# Reshaping a nanobody against the PX domain of MVP1

A protein surface that mixes aromatic rings with charged side chains poses two demands at once: a binder has to cover the nonpolar parts while leaving each charge with a partner or with access to water. The target here was such a surface, on the PX domain of the sorting nexin MVP1 from Candida albicans.

Target sequence: GIDLIKIKEVPEKEGIIFKHINYMITHDLKIGGTSSGTKKVIRRYSDFVWLMEYLLEKYPFRVIPGLPPKKFTGASPDSQFLQRRRRGLHRFLNQLIKHPILSQEPIVQSFLTVPTDLT

Starting nanobody (VHH, 122 residues): QLQLVESGGGLVQPGGSLRLSCAASGFRMRIHLMAWVRQPHGKGLEYIATIIERLGIIWYSDSVKGRFTISRDNAKNTLYLQMNSLKPEDTAMYYCAKTELLKGGEIKIDYKGQGTQVTVSS

Folding the sequences together gives this model.
Amino acid sequence: GIDLIKIKEVPEKEGIIFKHINYMITHDLKIGGTSSGTKKVIRRYSDFVWLMEYLLEKYPFRVIPGLPPKKFTGASPDSQFLQRRRRGLHRFLNQLIKHPILSQEPIVQSFLTVPTDLT
Amino acid sequence: QLQLVESGGGLVQPGGSLRLSCAASGFRMRIHLMAWVRQPHGKGLEYIATIIERLGIIWYSDSVKGRFTISRDNAKNTLYLQMNSLKPEDTAMYYCAKTELLKGGEIKIDYKGQGTQVTVSS
Repeated sequence: GIDLIKIKEVPEKEGIIFKHINYMITHDLKIGGTSSGTKKVIRRYSDFVWLMEYLLEKYPFRVIPGLPPKKFTGASPDSQFLQRRRRGLHRFLNQLIKHPILSQEPIVQSFLTVPTDLT
Repeated sequence: QLQLVESGGGLVQPGGSLRLSCAASGFRMRIHLMAWVRQPHGKGLEYIATIIERLGIIWYSDSVKGRFTISRDNAKNTLYLQMNSLKPEDTAMYYCAKTELLKGGEIKIDYKGQGTQVTVSS
């Protein structure tokens, strides 16, 4: 199908005054030409920014997919903002995995497969 | 121009400590996979510590795990290596490196500095 990746918001940690929105990325893409079943990784918005910055620096002459805007205020975002951000992150990843060169970049493949300890 | 300038090496007794610094210019260290590597006299390069905080990866070789700590200060564009409980076998030229992740999980050095000598001797 045309939707190769799913992104879900993960529940916030309880008892923390700082709110972090985590994103669970689920896919069964064939990375390295080997089918490996369903993969799940947890990422934050700032991880996507890092990935985009990496790609912009490595590929200065290519059009790198854009990210949804970050919120620059400290206020809690409403549900419409969170939904638009999730959709934008989803579009960003789908554009990367469909790109003939960027999809083969090892750091992009690691972004989709390497588990992280977010604590 | 890319530059990596290591400092903080020297002569130290076994059990002692040193803190190495690596000042980077010409690129933002924050978005790259950075490493410390060392070369004992007459031997090949050994990767000893790598850091890519955005993926939650800090790796140490078994020879230094528990004794060395890699860190960085992104505002100063500087990488650090805190070396504790130093042993004679830690004697080597220490290099800061900007690295690239290859397919299969291997790491390739893109650029390394001139190095700083660490000598551990009684």

Structures and outcomes were computed rather than measured, with each variant judged by how a structure prediction model rated its interface. Every variant was built on, and compared with, the best design so far, called the baseline. Residues are numbered sequentially along each chain, not by an antibody scheme.

## R30H/E100A/K103L

Predicted binding was unchanged by R30H/E100A/K103L. The model could not place the starting nanobody with confidence, and replacing these charged side chains left it just as uncertain. The starting design remained the baseline.

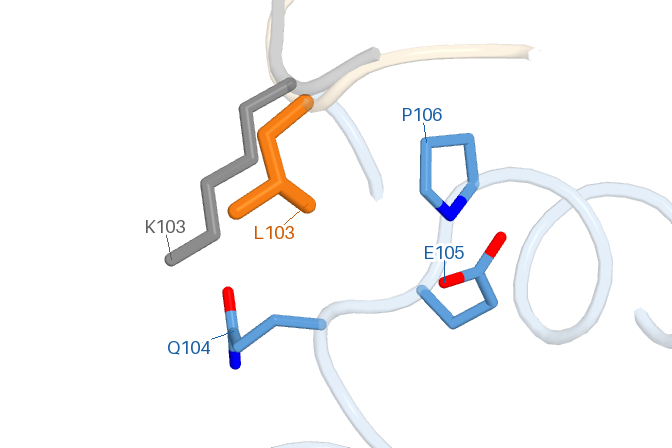
K103L near target Q104, E105 and P106, with the old binder overlaid on the new pose (old side chain gray, new orange, target blue). These views use one predicted model apiece and draw its polar contacts as dashes; the text follows the consensus of the predictions, so the two can differ.

## I31Y/L102V

I31Y/L102V ranked as poorly as the start. An aromatic ring at binder position 31 and a shorter side chain at 102 produced no reliable placement, so there were no contacts to interpret and neither was kept.

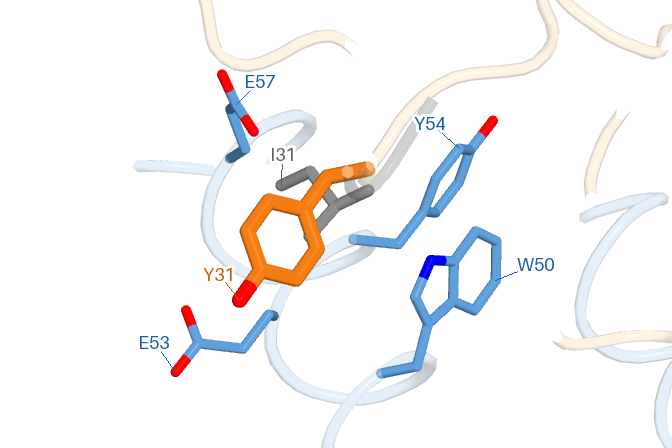
I31Y with target W50, E53, Y54 and E57.

## R30Y/K103P/G105L

R30Y/K103P/G105L was predicted to boost binding and became the baseline. The nanobody now had a defined position. Its Y30 lay against target W50 and hydrogen-bonded to target E53, its P103 rested on target P106, and its L105 grazed target S110. Tyrosine suits a spot where a ring adjoins a carboxylate, and adding proline while removing glycine can stiffen a loop, but no single substitution could be credited.

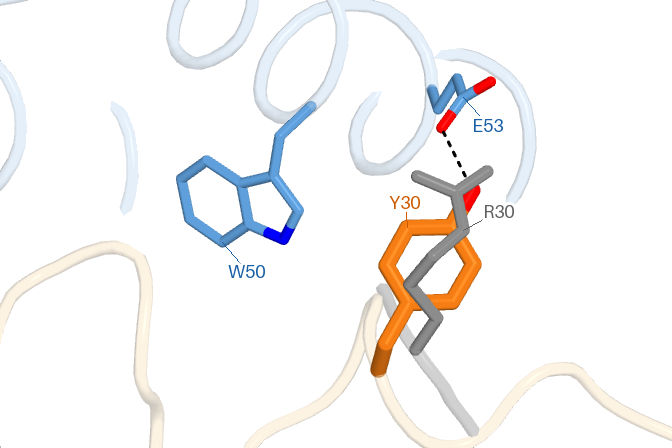
R30Y with target W50 and E53.

## I31R/H32K

With I31R/H32K, predicted binding was far weaker. In the baseline, binder I31 had touched target Y54 and made a backbone hydrogen bond with target W50, while binder H32 hydrogen-bonded to target E57. The variant lost its defined placement and was discarded. Positive charges might seem to suit this acidic helix, but they probably fitted poorly among its aromatic rings.

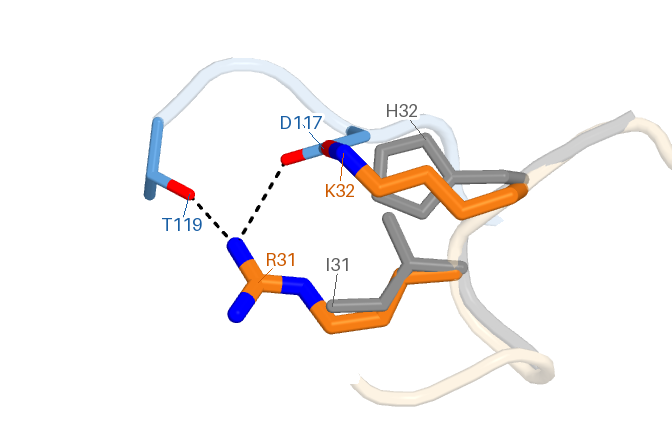
I31R/H32K near target D117 and T119, with the old binder overlaid on the new pose.

## I31L/I52L

I31L/I52L ranked better, and both substitutions were kept. Binder L31 lacked the earlier backbone hydrogen bond but nestled against target W50, E53, Y54 and E57. Binder L52 stayed on target W50, and binder R54 gained contact with target D47. Leucine branches one carbon farther from the backbone than isoleucine, so the gain plausibly came from shape.

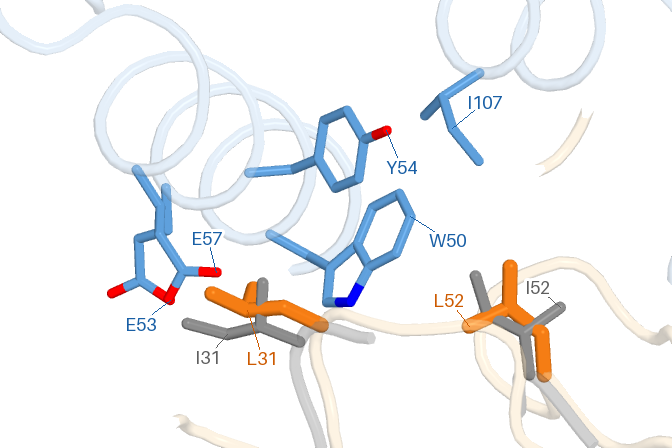
I31L/I52L with target W50, E53, Y54, E57 and I107.

## H32Y/I57L

With H32Y/I57L, predicted binding improved slightly, giving a new baseline. Binder Y32 preserved histidine's hydrogen bond to target E57 and added packing against target Y54. Binder L57 reached target V114, whereas isoleucine had made no consistent contact. Either added nonpolar contact could account for the small gain.

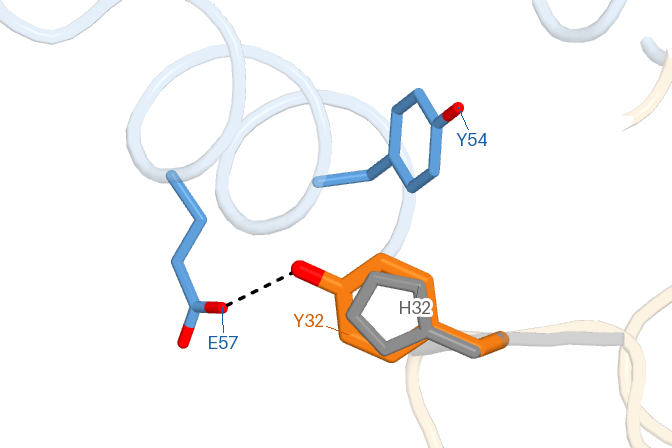
H32Y with target Y54 and E57.

## L33P/L52D

The L33P/L52D variant was far less likely to bind, by the model, and could no longer be positioned reliably. Binder L52 had leaned on target W50, while binder L33 had no regular partner. Burying aspartate against tryptophan would carry a cost in lost hydration, and proline can disturb a backbone. This variant, which was dropped, could not separate the two.

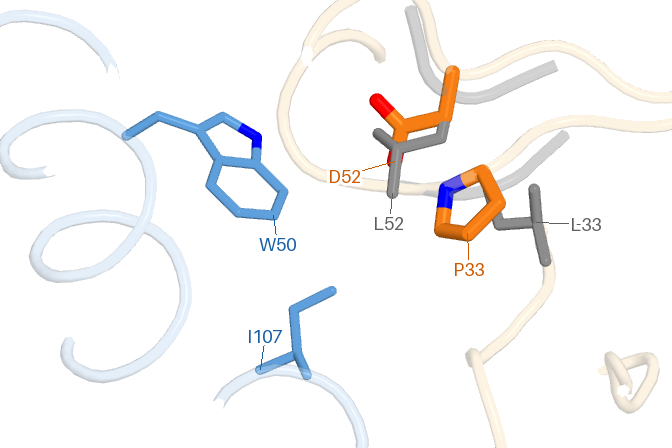
L33P/L52D with target W50 and I107.

## Y32R/L55Y

Y32R/L55Y was predicted to diminish binding sharply and was rejected. Binder Y32 had engaged target Y54 and E57, and binder L55 had fitted against target W50 and F111, but no convincing arrangement survived. Tyrosine may have been too bulky or polar at 55, or a positive charge unwelcome at 32, in keeping with the earlier lysine there.

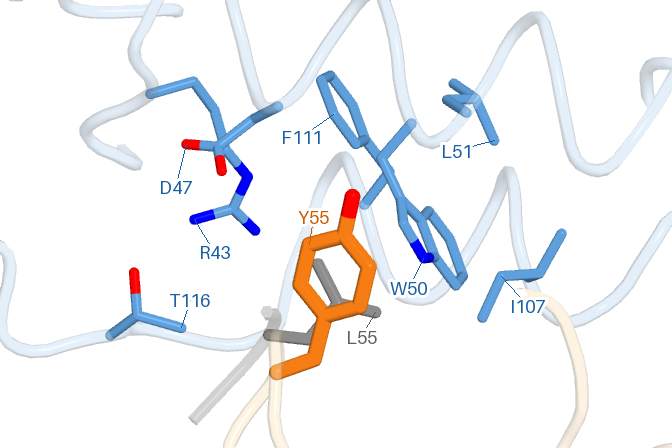
L55Y amid target residues including D47, W50, I107 and F111.

## Y32H/I107V

Y32H/I107V ranked about level with the baseline and was not kept. Binder H32 held the hydrogen bond to target E57 but gave up packing on target Y54. Neither side chain at binder position 107 engaged the target consistently. A new hydrogen bond from binder R54 to the backbone of target S46 may have offset a small loss.

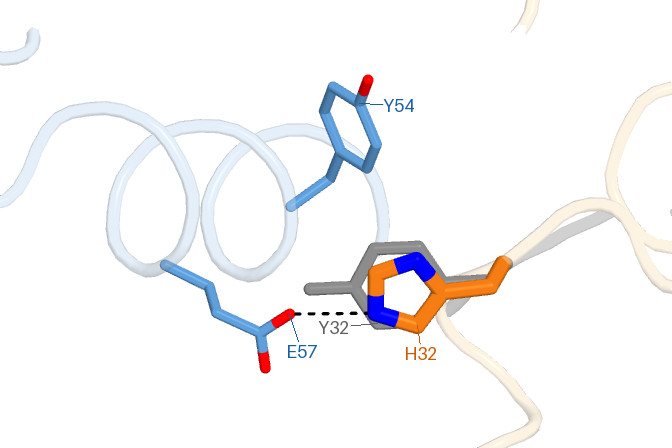
Y32H with target Y54 and E57.

## Y30M/R54S

After Y30M/R54S, predicted binding barely moved, so the baseline stood. Binder M30 only brushed target W50 and lacked tyrosine's hydrogen bonds. Binder S54 still touched that tryptophan but lost arginine's hydrogen bond to target S46 and salt bridge to target D47. Salt bridges from binder R28 to target E57 and binder E100 to target K58 also vanished, while binder L31 gained a backbone hydrogen bond with target W50. The lost polar links apparently contributed little, perhaps because water competes for them.

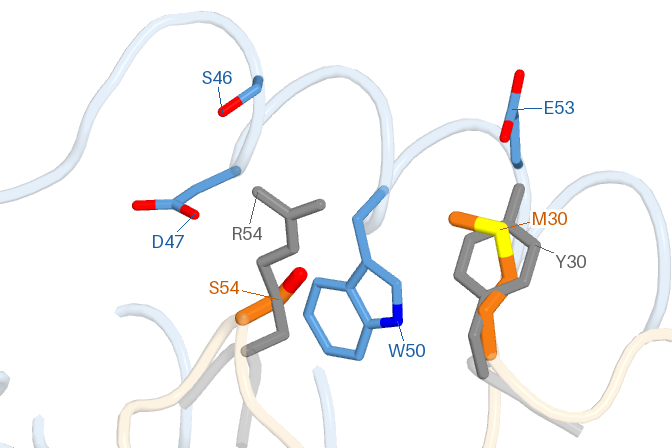
Y30M/R54S with target S46, D47, W50 and E53.

## L33P/D110E

L33P/D110E gave stronger predicted binding and was carried forward. Neither binder position had a lasting contact with the target before or after, so contacts did not explain the gain. Because proline at 33 was accepted here, L52D became the likelier cause of the large drop with L33P/L52D.

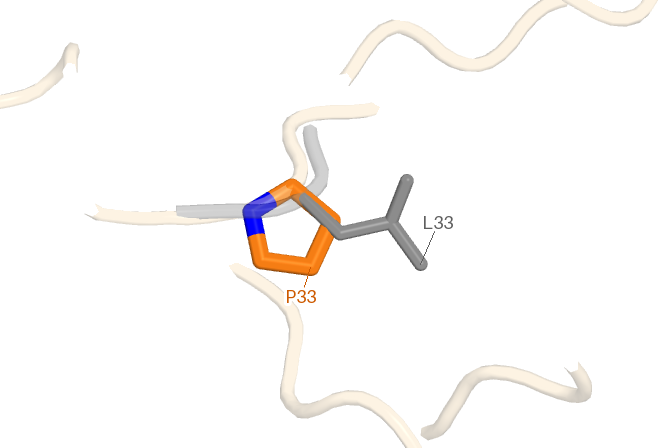
L33P, with no target residue close enough to draw.

## L102W/L105R

L102W/L105R left predicted binding essentially unchanged and was set aside. Binder W102 packed against target P106, which leucine had only skimmed, and made a backbone hydrogen bond with target S110. Binder R105 retained contact with target V114, adding a hydrogen bond to the backbone of target P115 and a salt bridge to target D117. Among other rearrangements, binder Y30 left target W50 and binder R28 lost its salt bridge to target E53, so gains and losses may have cancelled.

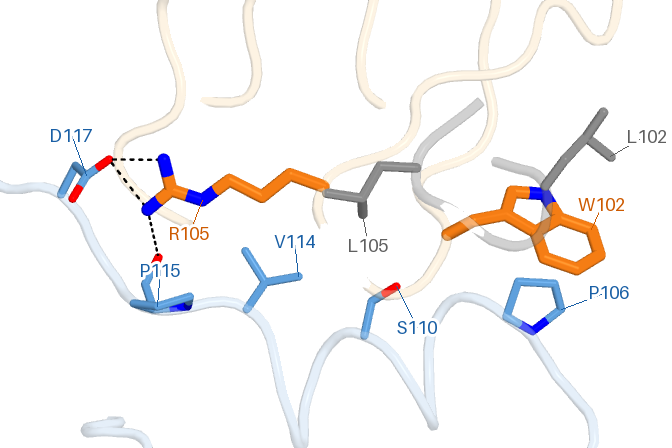
L102W/L105R with target P106, S110, V114, P115 and D117.

## Y30Q/L31K/R54I

Y30Q/L31K/R54I ranked far worse and went no further. Binder Y30, L31 and R54 had together lined the target helix from S46 to E57, and without them the model found no dependable fit. L31K was a plausible cause, since it put a charge where leucine met target Y54, echoing I31R. Neither charged substitution was tested alone, however.

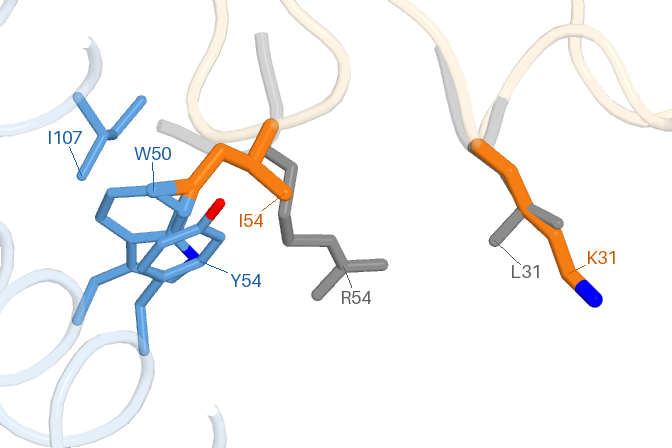
L31K and R54I near target W50, Y54 and I107, with the old binder overlaid on the new pose.

## Y30R/Y32H

By the model, Y30R/Y32H was about as likely to bind as the baseline, which stayed in place. Binder R30 kept the backbone hydrogen bond with target W50, lost the ring packing, and formed a salt bridge with target E53. Binder H32 kept only the hydrogen bond to target E57. Binder L31 gained contact with target W50, while binder R54 approached the like charge of target R44. Both substitutions restored starting residues, suggesting that neither tyrosine was essential by this stage.

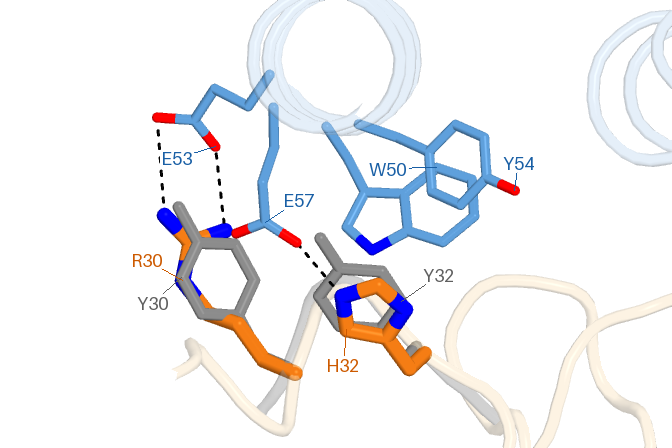
Y30R/Y32H with target W50, E53, Y54 and E57.

## R28Y/L52Y

R28Y/L52Y greatly reduced predicted binding and was discarded. Binder R28 had formed salt bridges with target E53 and E57, and binder L52 had rested on target W50, but the variant had no settled position. Since R28 had lost individual salt bridges before with little effect, crowding by the larger ring at 52 seemed the likelier cause, although losing both bridges could also have mattered.

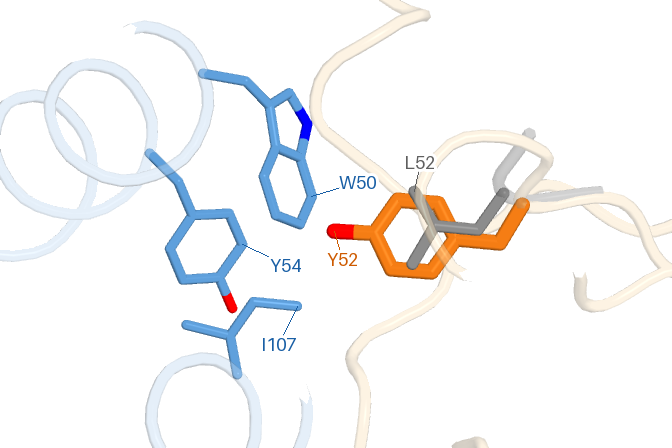
L52Y with target W50, Y54 and I107.

## Y32H/E106G

Y32H/E106G made little difference to predicted binding and was not adopted. Binder H32 still touched target Y54 and hydrogen-bonded to target E57, and binder position 106 had no stable partner in either form. Binder L31 traded contact with target E57 for W50, and binder R28 lost its salt bridge to target E53. Histidine again seemed an adequate stand-in for tyrosine.

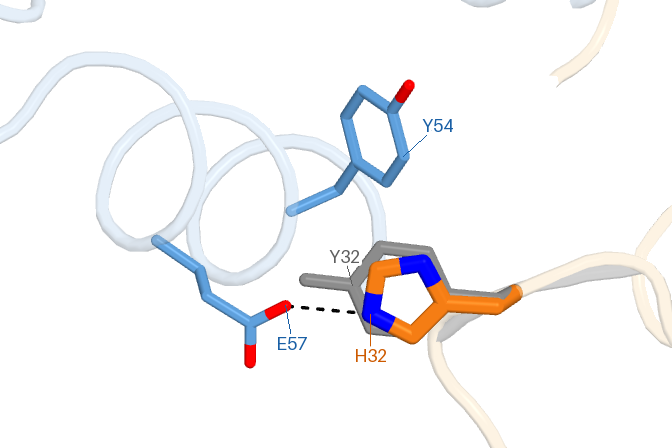
Y32H with target Y54 and E57.

## E53D/I107V

E53D/I107V ranked slightly better and became the baseline. Each substitution trimmed one carbon from a binder side chain while preserving its character. Neither position touched the target consistently before or after, so the contacts left this small gain unexplained.

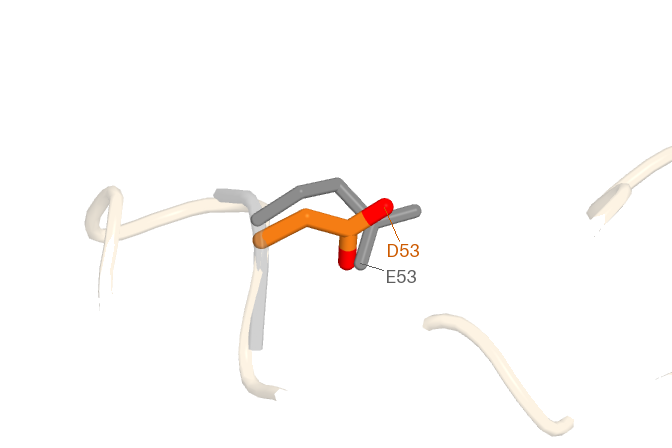
E53D, with no target residue close enough to draw.

## R54F/L102F

With R54F/L102F, predicted binding was weaker, and the baseline was retained. Binder F54 lay against target R43, D47, W50 and F111 but gave up arginine's polar links to target S46 and D47. Binder F102 met target P106 and made a backbone hydrogen bond with target S110. The nanobody shifted: its L55 left target W50 and reached V114, its Y30 lost the backbone hydrogen bond with target W50, and its R28 lost the salt bridge to target E53. Serine at 54 and tryptophan at 102 had been tolerated, so a bulky ring at 54 may have displaced its neighbors.

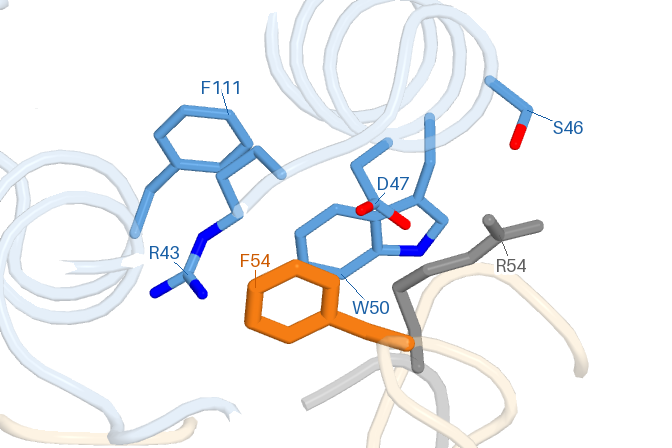
R54F with target R43, S46, D47, W50 and F111.

## The resulting design

The best design was the baseline reached with E53D/I107V, carrying R30Y/I31L/H32Y/L33P/I52L/E53D/I57L/K103P/G105L/I107V/D110E in all. It ranked far better than the start, and the model was confident in its interface.

Final sequence: QLQLVESGGGLVQPGGSLRLSCAASGFRMYLYPMAWVRQPHGKGLEYIATILDRLGLIWYSDSVKGRFTISRDNAKNTLYLQMNSLKPEDTAMYYCAKTELLPGLEVKIEYKGQGTQVTVSS

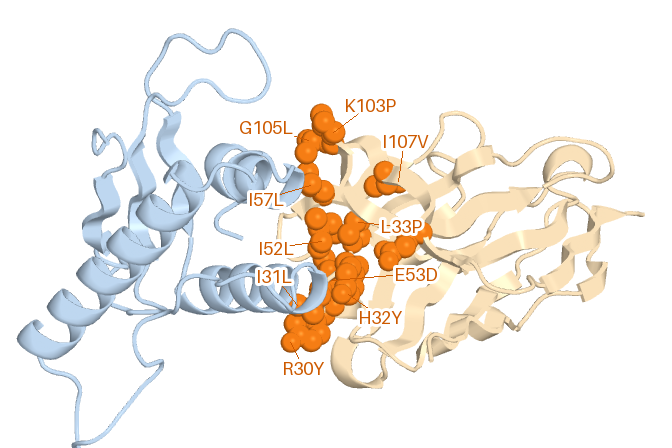
The final complex, with the target pale blue, the binder pale orange and side chains that differ from the start as orange spheres.

## What this target wants from a binder

The predictions favored medium-sized aliphatic side chains around target W50 and Y54, supplied by leucines at binder positions 31, 52 and 55. Every variant that put a charge or a tyrosine at one of these positions lacked a reliable placement, although each also carried other substitutions. Binder L57, L101, P103 and L105 covered a neighboring nonpolar patch formed by target P106, I107 and V114.

The polar contacts appeared more forgiving. Binder R28, Y30, Y32 and R54 paired with target D47, E53 and E57, and binder E100 with target K58, yet methionine or arginine at 30, histidine at 32 and serine at 54 were tolerated. On the whole, the predictions favored keeping the leucines and a ring at 32 that can hydrogen-bond to target E57, while avoiding lysine or arginine at 31 and 32, charge or extra bulk at 52, tyrosine at 55, and bulky nonpolar side chains at 54.